# Side-chain substitutions in a minibinder against a Cytophagales GIN domain protein

The target is a putative auto-transporter adhesin head GIN domain-containing protein from Cytophagales, and the sequence used may be one domain of it.

Target sequence: MKRLLIFTFIFCLVSFWTKAQTSTKTLPSFDKVIVSPLIRLVLVAGEQENARLEYENVSPDKVNCYVEGHTLRIFLDDAKITVKQRTYENGYRTRKEPIYDKSVKVTAYVTYRQLSELEIRGEEEATCQSDITSDVFKLRVYGQANVTLSSLKTGRLVASIYGENRITIQSGQATEQKYRVYGESEINAENLIGEDVSTSLYGDSKLRLYASNRIGVTAFGESDVKYAGGGHLDKGLVIGDVTIRKTKPE

The binding site spreads across several strands and their adjoining loops. A 69-residue minibinder covers it with its second and third helices and the loop between them.

Starting binder sequence: MKERMFEIVELMLEEVPKRIYKKSKKFLYKMVNELVSSQSPDIDKDYLMNVFLKLMDKFYEIVQKIKKQ

Folding the sequences together gives this model.
């Protein structure tokens, strides 16, 4: 009898320790989201701004999630821009290691009412599963992220992309589009209906775009631009082996 | 930081062939202005300098290929 009760108690305690920790937080109004390294983001539109955080291999006390002004920020301590590194010396060498290892995982499920700006820092996935509707939408991506927007409906898109990222905009319209791309990123916005599109490409990026009126290309490096929509190509300053081609309807 | 980037651009331009010099100068100054103006306010300036230096390395590679033509 007493020995069976002890086993049951121990089993219940082990069950507690195997569950992922979560928290839910109602948020003040925001229209800009910034997420930092090791934070995976899922955006969904809804009536009440909130965040649900899931934590793996990291204490919830290390995670900051708050609105300041109209900006939601989600970041780990010492990892707001890049992951802080631990320095140690081995007599003749200095080595640096990240303060958080790759097993650290935070997933943020963020409900927004309106979204006009998104900034991603790191190597994680970010997805938006709902419509984004705004007069102007700004996208900034730093690192090696994988960003997917289901639907964007805006008068003007301004994208600034740094590093080796993959960006996909699956549907919608953005009458005016401006892309500034620094590095070796892939951008698929061929299903984002646009009229006037301009690109500034620094490095070796691959873009698939849609422009019904005009597409402008300013580039140095070895970038590859494909576009649909029948717009007029306005070729600006180009240095290097840059390929710019119309895509045929399939 | 912008002035420092322009100083590096001027050093790089000394390596550029005469036939693409004006185009290269115009391009690199435009790139620096856009790189600096497009940033989130709290981005680390050392991070931005590293991005710039990687782009300058790529630009140098392209210039060397053009010289061989």

On the target, the strands display the aromatic residues Y142, Y162, Y182, Y202 and F220, along with the charged R73, E119, R121, R140 and R180. The loops add the hydrophobic I81, L237 and I239 and the acidic D204 and E222.

All structures and binding effects described here are predicted by computation, not measured at the bench. Each trial modifies the current lead, initially the starting design, and is compared with it.

## Trial 1: E34Y and L55F

E34Y in helix 2 and L55F in helix 3 are together predicted to destabilize the complex severely. In the current lead, binder E34 hydrogen-bonds to target Y202, and binder L55 rests against target Y182 and Y202. The variant cannot be placed reliably on the target, so its contacts are unknown. Two added rings may crowd these tyrosines, but neither substitution can be blamed alone. Both are dropped.

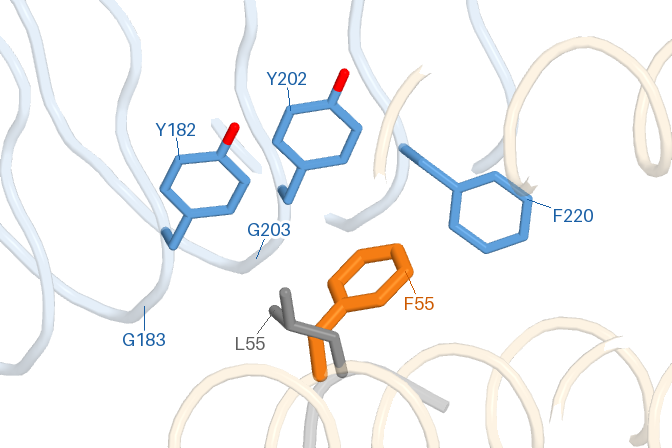
L55F beside target Y182, Y202 and F220, with the old side chain in gray, the new one in orange and target residues in blue. Here and below, any dashes link polar atoms that lie close in one sampled model; only those that persist from model to model count as bonds in the text.

## Trial 2: F59Q

With F59Q in helix 3, the modelled interface deteriorates sharply, and F59 stays. Glutamine still touches target F220, as phenylalanine does, but a polar amide is probably a poor replacement for a ring against this hydrophobic surface. Farther away, binder S40 loses its hydrogen bonds to target R121 and Y142.

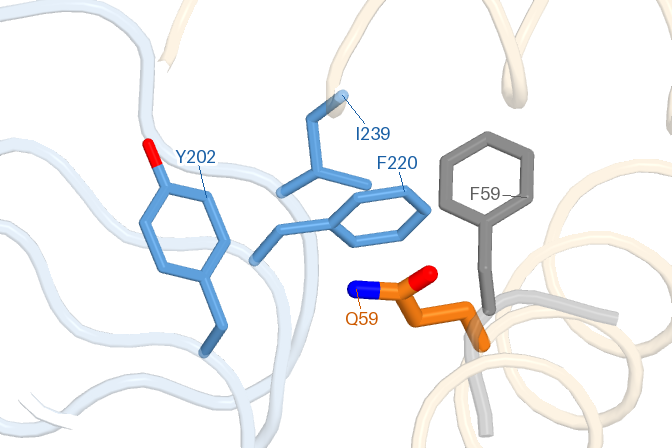
F59Q with target Y202, F220 and I239.

## Trial 3: F59L and I62V

Pairing F59L with I62V in helix 3 leaves the modelled interface about as good as before. Leucine keeps the contact with target F220. Valine stays against target G221 and E222 but exchanges I239 for F220, which binder L28 and V63 now also reach. Smaller hydrophobic residues seem able to repack around this ring, though without benefit, so the current lead stands.

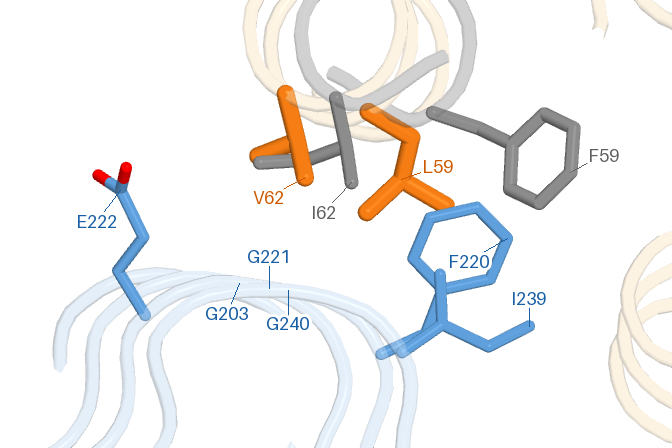
F59L and I62V near target F220, G221, E222 and I239.

## Trial 4: E34I

E34I in helix 2 is predicted to destabilize the complex and is not kept. The glutamate's hydrogen bond to target Y202 gives way to a nonpolar contact with target R180. Isoleucine can neither accept a bond from a tyrosine hydroxyl nor complement an arginine's charge, which suggests that this spot prefers a polar side chain.

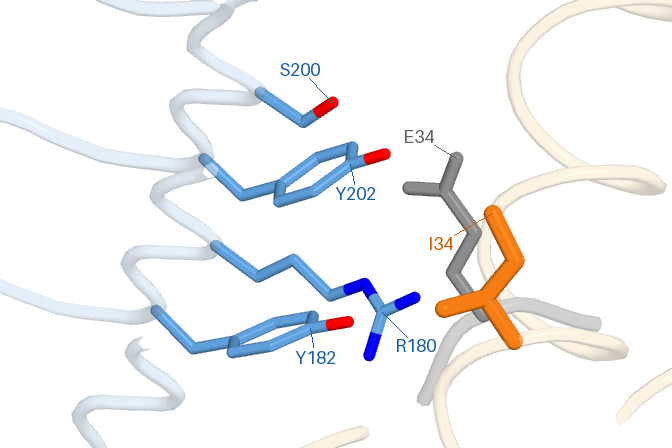
E34I among target R180, Y182, S200 and Y202.

## Trial 5: L35I and D44W

The modelled interface deteriorates when L35I in helix 2 accompanies D44W in the connecting loop. Binder L35 lies against target Y162 and Y182 and makes a backbone hydrogen bond to the latter. Isoleucine, branched closer to the backbone, retains only the packing with Y182. Tryptophan meets target I81 as aspartate does, while binder S40 loses its bonds to target R121 and Y142. Either substitution could contribute, and neither is kept.

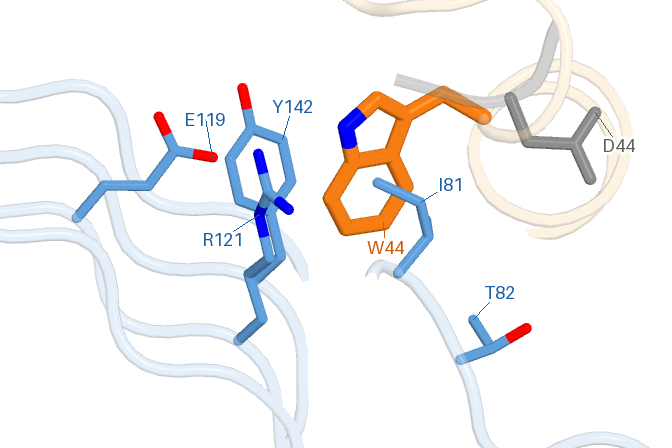
D44W with target I81, T82, E119, R121 and Y142.

## Trial 6: L55M and F59I

Combining L55M and F59I in helix 3 is predicted to destabilize the complex, so the pair is set aside. Methionine still meets target Y182 and Y202, and isoleucine still meets target F220. However, binder K58, which lies between them, loses its salt bridge to target E222. The new shapes may alter how the helix sits, even though both remain hydrophobic.

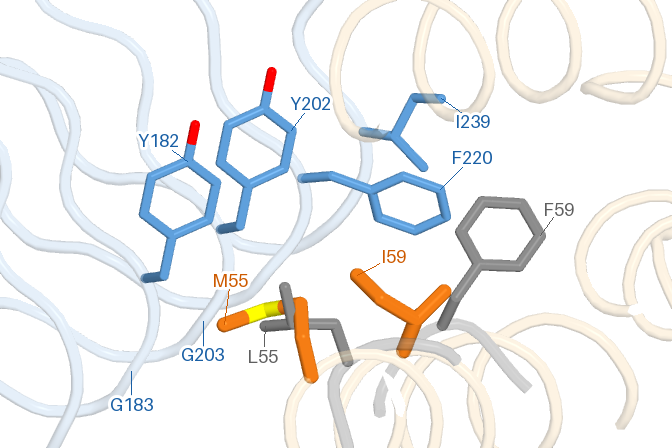
L55M and F59I beside target Y182, Y202 and F220.

## Trial 7: S24M and D44W

With S24M in helix 2 and D44W in the loop, the modelled interface deteriorates. Serine only grazes target I239, whereas methionine lies against both I239 and F220. Tryptophan remains on target I81. Meanwhile, binder K26 leaves target L237, and binder S40 loses its hydrogen bond to target R121. Any value in the added packing appears to be outweighed, and the current lead stays.

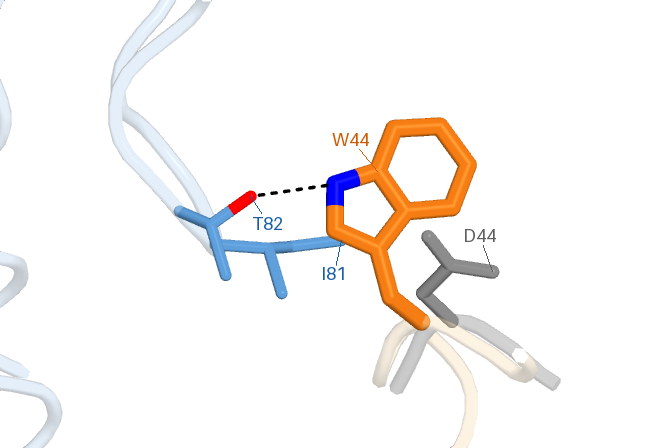
D44W next to target I81 and T82.

## Trial 8: E34V

E34V is predicted to destabilize the complex and is discarded. Like isoleucine, valine touches target R180 and cannot hydrogen-bond to target Y202. Binder K23 and F27 also lose contact with target I239. Both replacements are beta-branched and less suited to a helix than glutamate, which may add to the cost of losing the polar group.

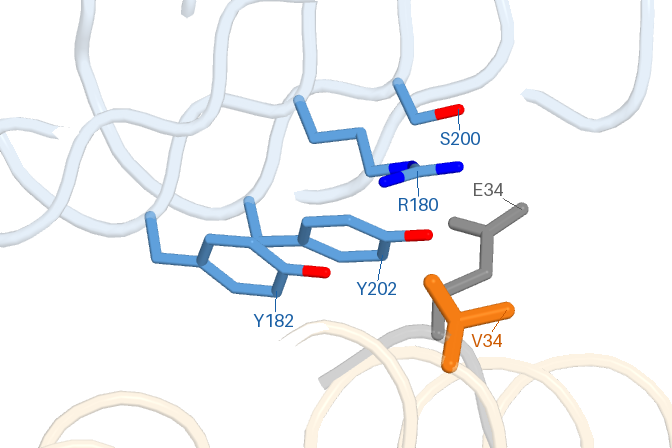
E34V with target R180, Y182, S200 and Y202.

## Trial 9: K26M

K26M in helix 2 makes no appreciable difference to the predicted stability of the complex. Lysine leans on target L237, while methionine finds no lasting partner on the target. That contact therefore seems dispensable. With nothing gained, the current lead keeps K26.

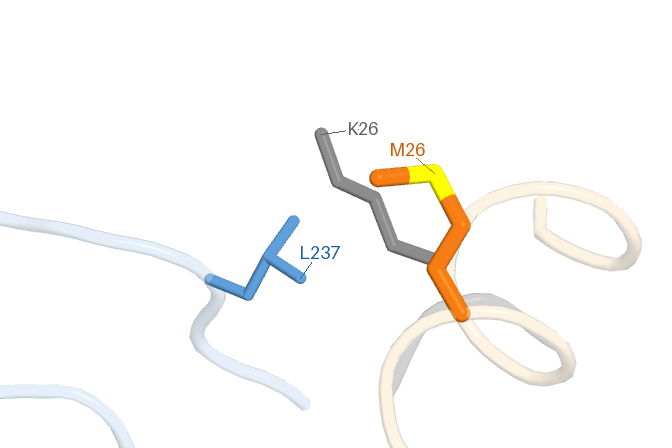
K26M near target L237.

## Trial 10: D44F

The modelled interface deteriorates with the loop substitution D44F, so D44 stays. Phenylalanine touches target I81 just as aspartate does, and the contacts do not explain the result. A hydrophobic neighbor on the target is apparently not enough to make an aromatic ring useful here.

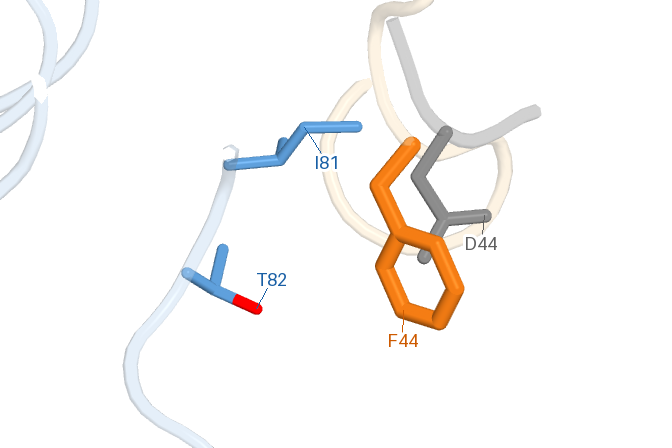
D44F beside target I81 and T82.

## Trial 11: D44W

On its own, D44W is predicted to destabilize the complex and is not retained. Tryptophan keeps the contact with target I81 and extends to T82, so lost packing is an unlikely cause. The small, charged aspartate may simply suit the binder loop better. This substitution could account for part of the decline in trials 5 and 7, leaving the separate effects of L35I and S24M unresolved.

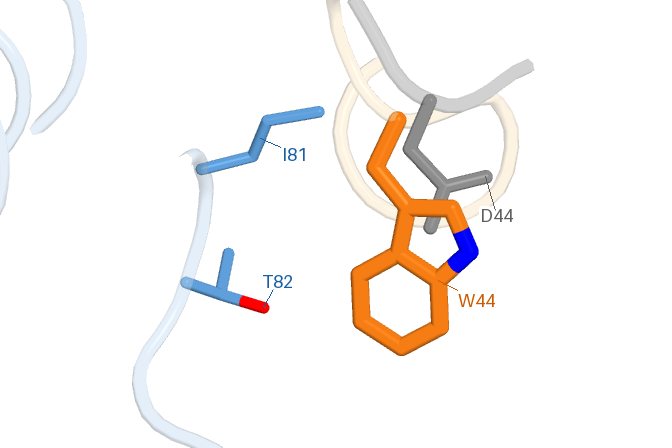
D44W with target I81 and T82.

## Trial 12: P17K and S38D

When P17K in an earlier loop joins S38D in helix 2, the modelled interface deteriorates. Position 17 has no persistent target contact in either form. Aspartate 38 keeps the backbone hydrogen bond to target R140, trades a bond to Y162 for one to S160, and forms salt bridges with R140 and R180. Elsewhere, binder K23 and K26 lose target I239 and L237, respectively. Removing proline may loosen the binder, or burying a carboxylate may cost more than the bridges return. Both substitutions are dropped.

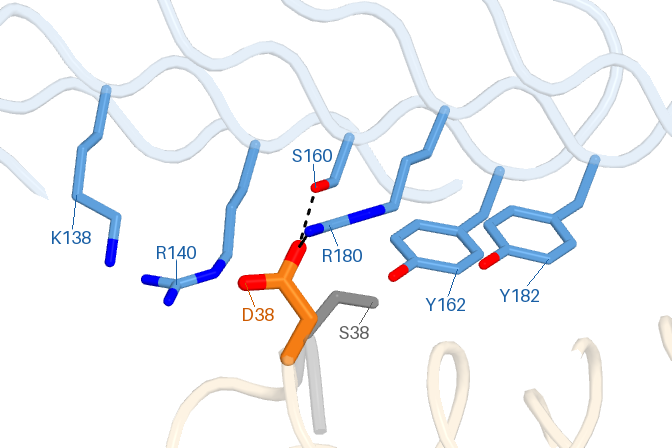
S38D among target R140, S160, Y162 and R180.

## Trial 13: K58A

K58A in helix 3 is predicted to destabilize the complex. Lysine forms salt bridges with target D204 and E222, whereas alanine only brushes target F220. Losing the positive charge beside these acidic loops is the likely cause, and K58 is retained.

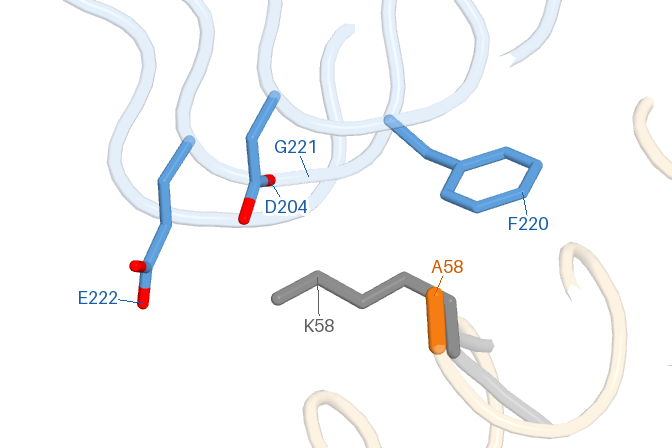
K58A with target D204, F220 and E222.

## Trial 14: D44Y

With D44Y, the modelled interface deteriorates, and the current lead is unchanged. Tyrosine reaches beyond target I81 to R121 and Y142, and hydrogen-bonds to E119 and R121. Binder S40 loses its own bonds to those same residues, so the new bonds largely replace existing ones. Every aromatic tried at position 44 fares worse than aspartate, consistent with a preference for small size or negative charge.

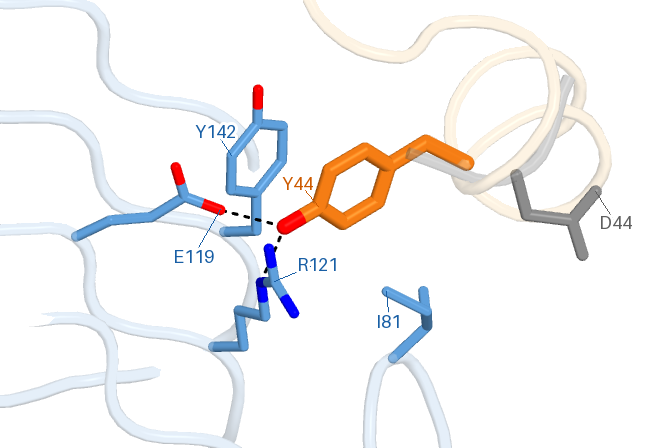
D44Y among target I81, E119, R121 and Y142.

## Trial 15: F27Y and D46H

F27Y in helix 2 and D46H in helix 3 are together predicted to stabilize the complex, and this variant becomes the current lead. Tyrosine keeps the contacts with target T218, A219, F220 and L237, exchanges I239 for Y202, and hydrogen-bonds to the backbone of T218, A219 and L237. Binder L28 gains target F220, and binder M31 and E34 gain target Y182, although binder S38 and S40 lose bonds to target Y162 and R121, respectively.

Position 46 has no consistent target contact before or after. The contacts point toward position 27, but histidine could act through the binder's charge or conformation, so the credit cannot be assigned.

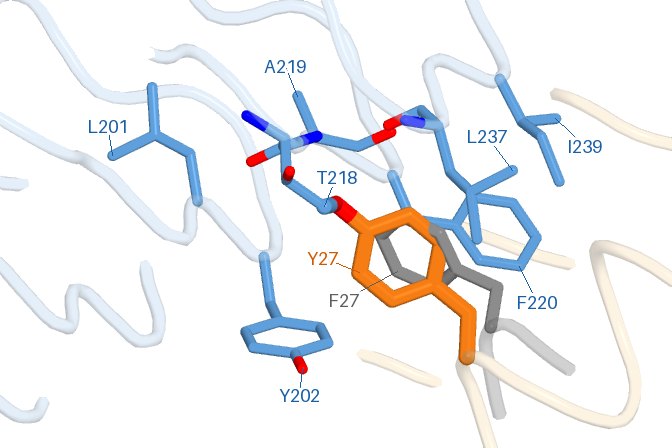
F27Y with target Y202, T218, A219, F220, L237 and I239.

## Trial 16: Y27L

The modelled interface improves with Y27L, which joins H46 in the current lead. Leucine gives up the hydrogen bonds to the target backbone and the contacts with target Y202 and T218. It keeps A219, F220 and L237 and regains I239. Binder K30 now reaches target T218, and binder M31 shifts from target Y182 to F220. The tyrosine's bonds thus appear unnecessary. A compact aliphatic side chain may fit this hydrophobic patch better, with no hydroxyl to strip of water.

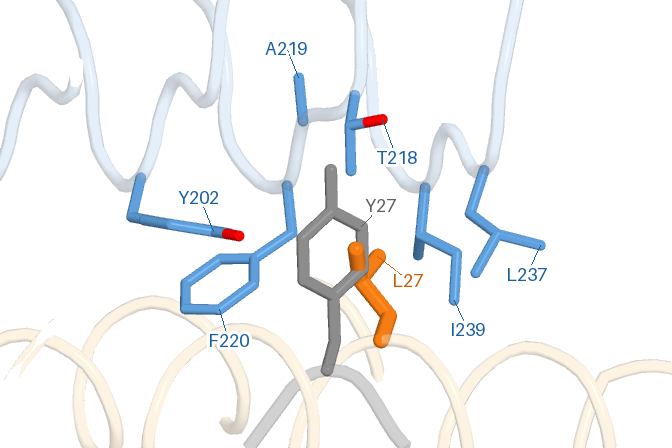
Y27L among target T218, A219, F220, L237 and I239.

## Trial 17: S40D and D42E

The loop substitutions S40D and D42E leave predicted stability essentially unchanged. Serine 40 hydrogen-bonds to target E119. Aspartate instead gains a salt bridge with target R121 and a backbone hydrogen bond to Y142, but places its negative charge close to E119, so attraction and repulsion may cancel. Glutamate 42 preserves the salt bridges with target R73 and R121. Neither substitution is carried forward.

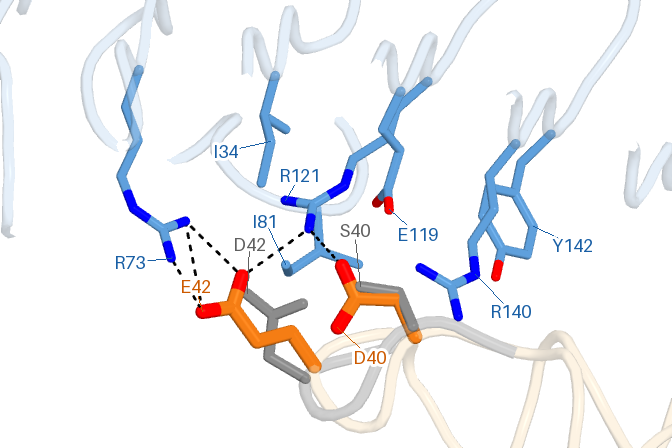
S40D and D42E near target R73, E119, R121 and Y142.

## The final design

The highest-ranked variant is that of trial 16, which differs from the start by F27L and D46H. Its modelled interface is much improved over the starting one and is predicted with confidence.

Final binder sequence: MKERMFEIVELMLEEVPKRIYKKSKKLLYKMVNELVSSQSPDIDKHYLMNVFLKLMDKFYEIVQKIKKQ

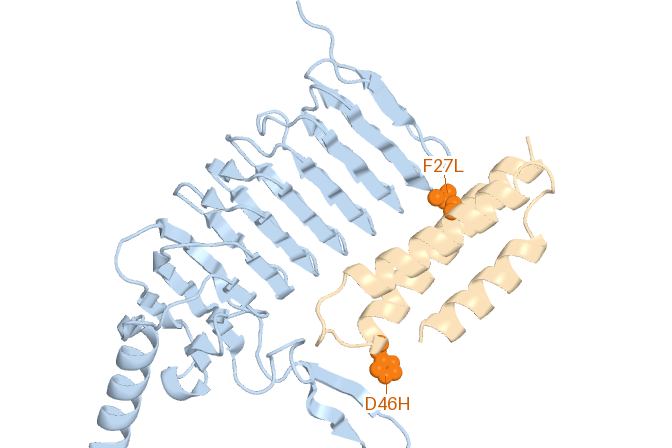
The whole final complex, with the target in pale blue, the binder in pale orange and the changed side chains, L27 and H46, as orange spheres.

## What this target wants from a binder

The predictions favor hydrophobic cover for the patch around target F220, L237 and I239, supplied by binder L27, L28, M31, F59 and I62. Leucine outranks tyrosine at position 27, though its advantage over phenylalanine is seen only alongside D46H. Position 59 tolerates leucine when paired with I62V, while polar glutamine is strongly disfavored. Binder L35 and L55 cover the target's tyrosines, and no replacement helps, although each is tested only with another substitution.

Around this core, the models favor matched polar groups: glutamate at binder position 34 to hydrogen-bond with target Y202, and lysine at 58 to pair with target D204 and E222. Either acidic residue at binder position 42 can bridge to target R73 and R121, while the contact made by binder K26 appears optional.

The predictions argue against beta-branched hydrophobic residues at 34, aromatic residues at 44, alanine at 58, and rings at 34 and 55 together. Across the site, they favor side chains that suit the local shape and polarity over those that merely add contacts.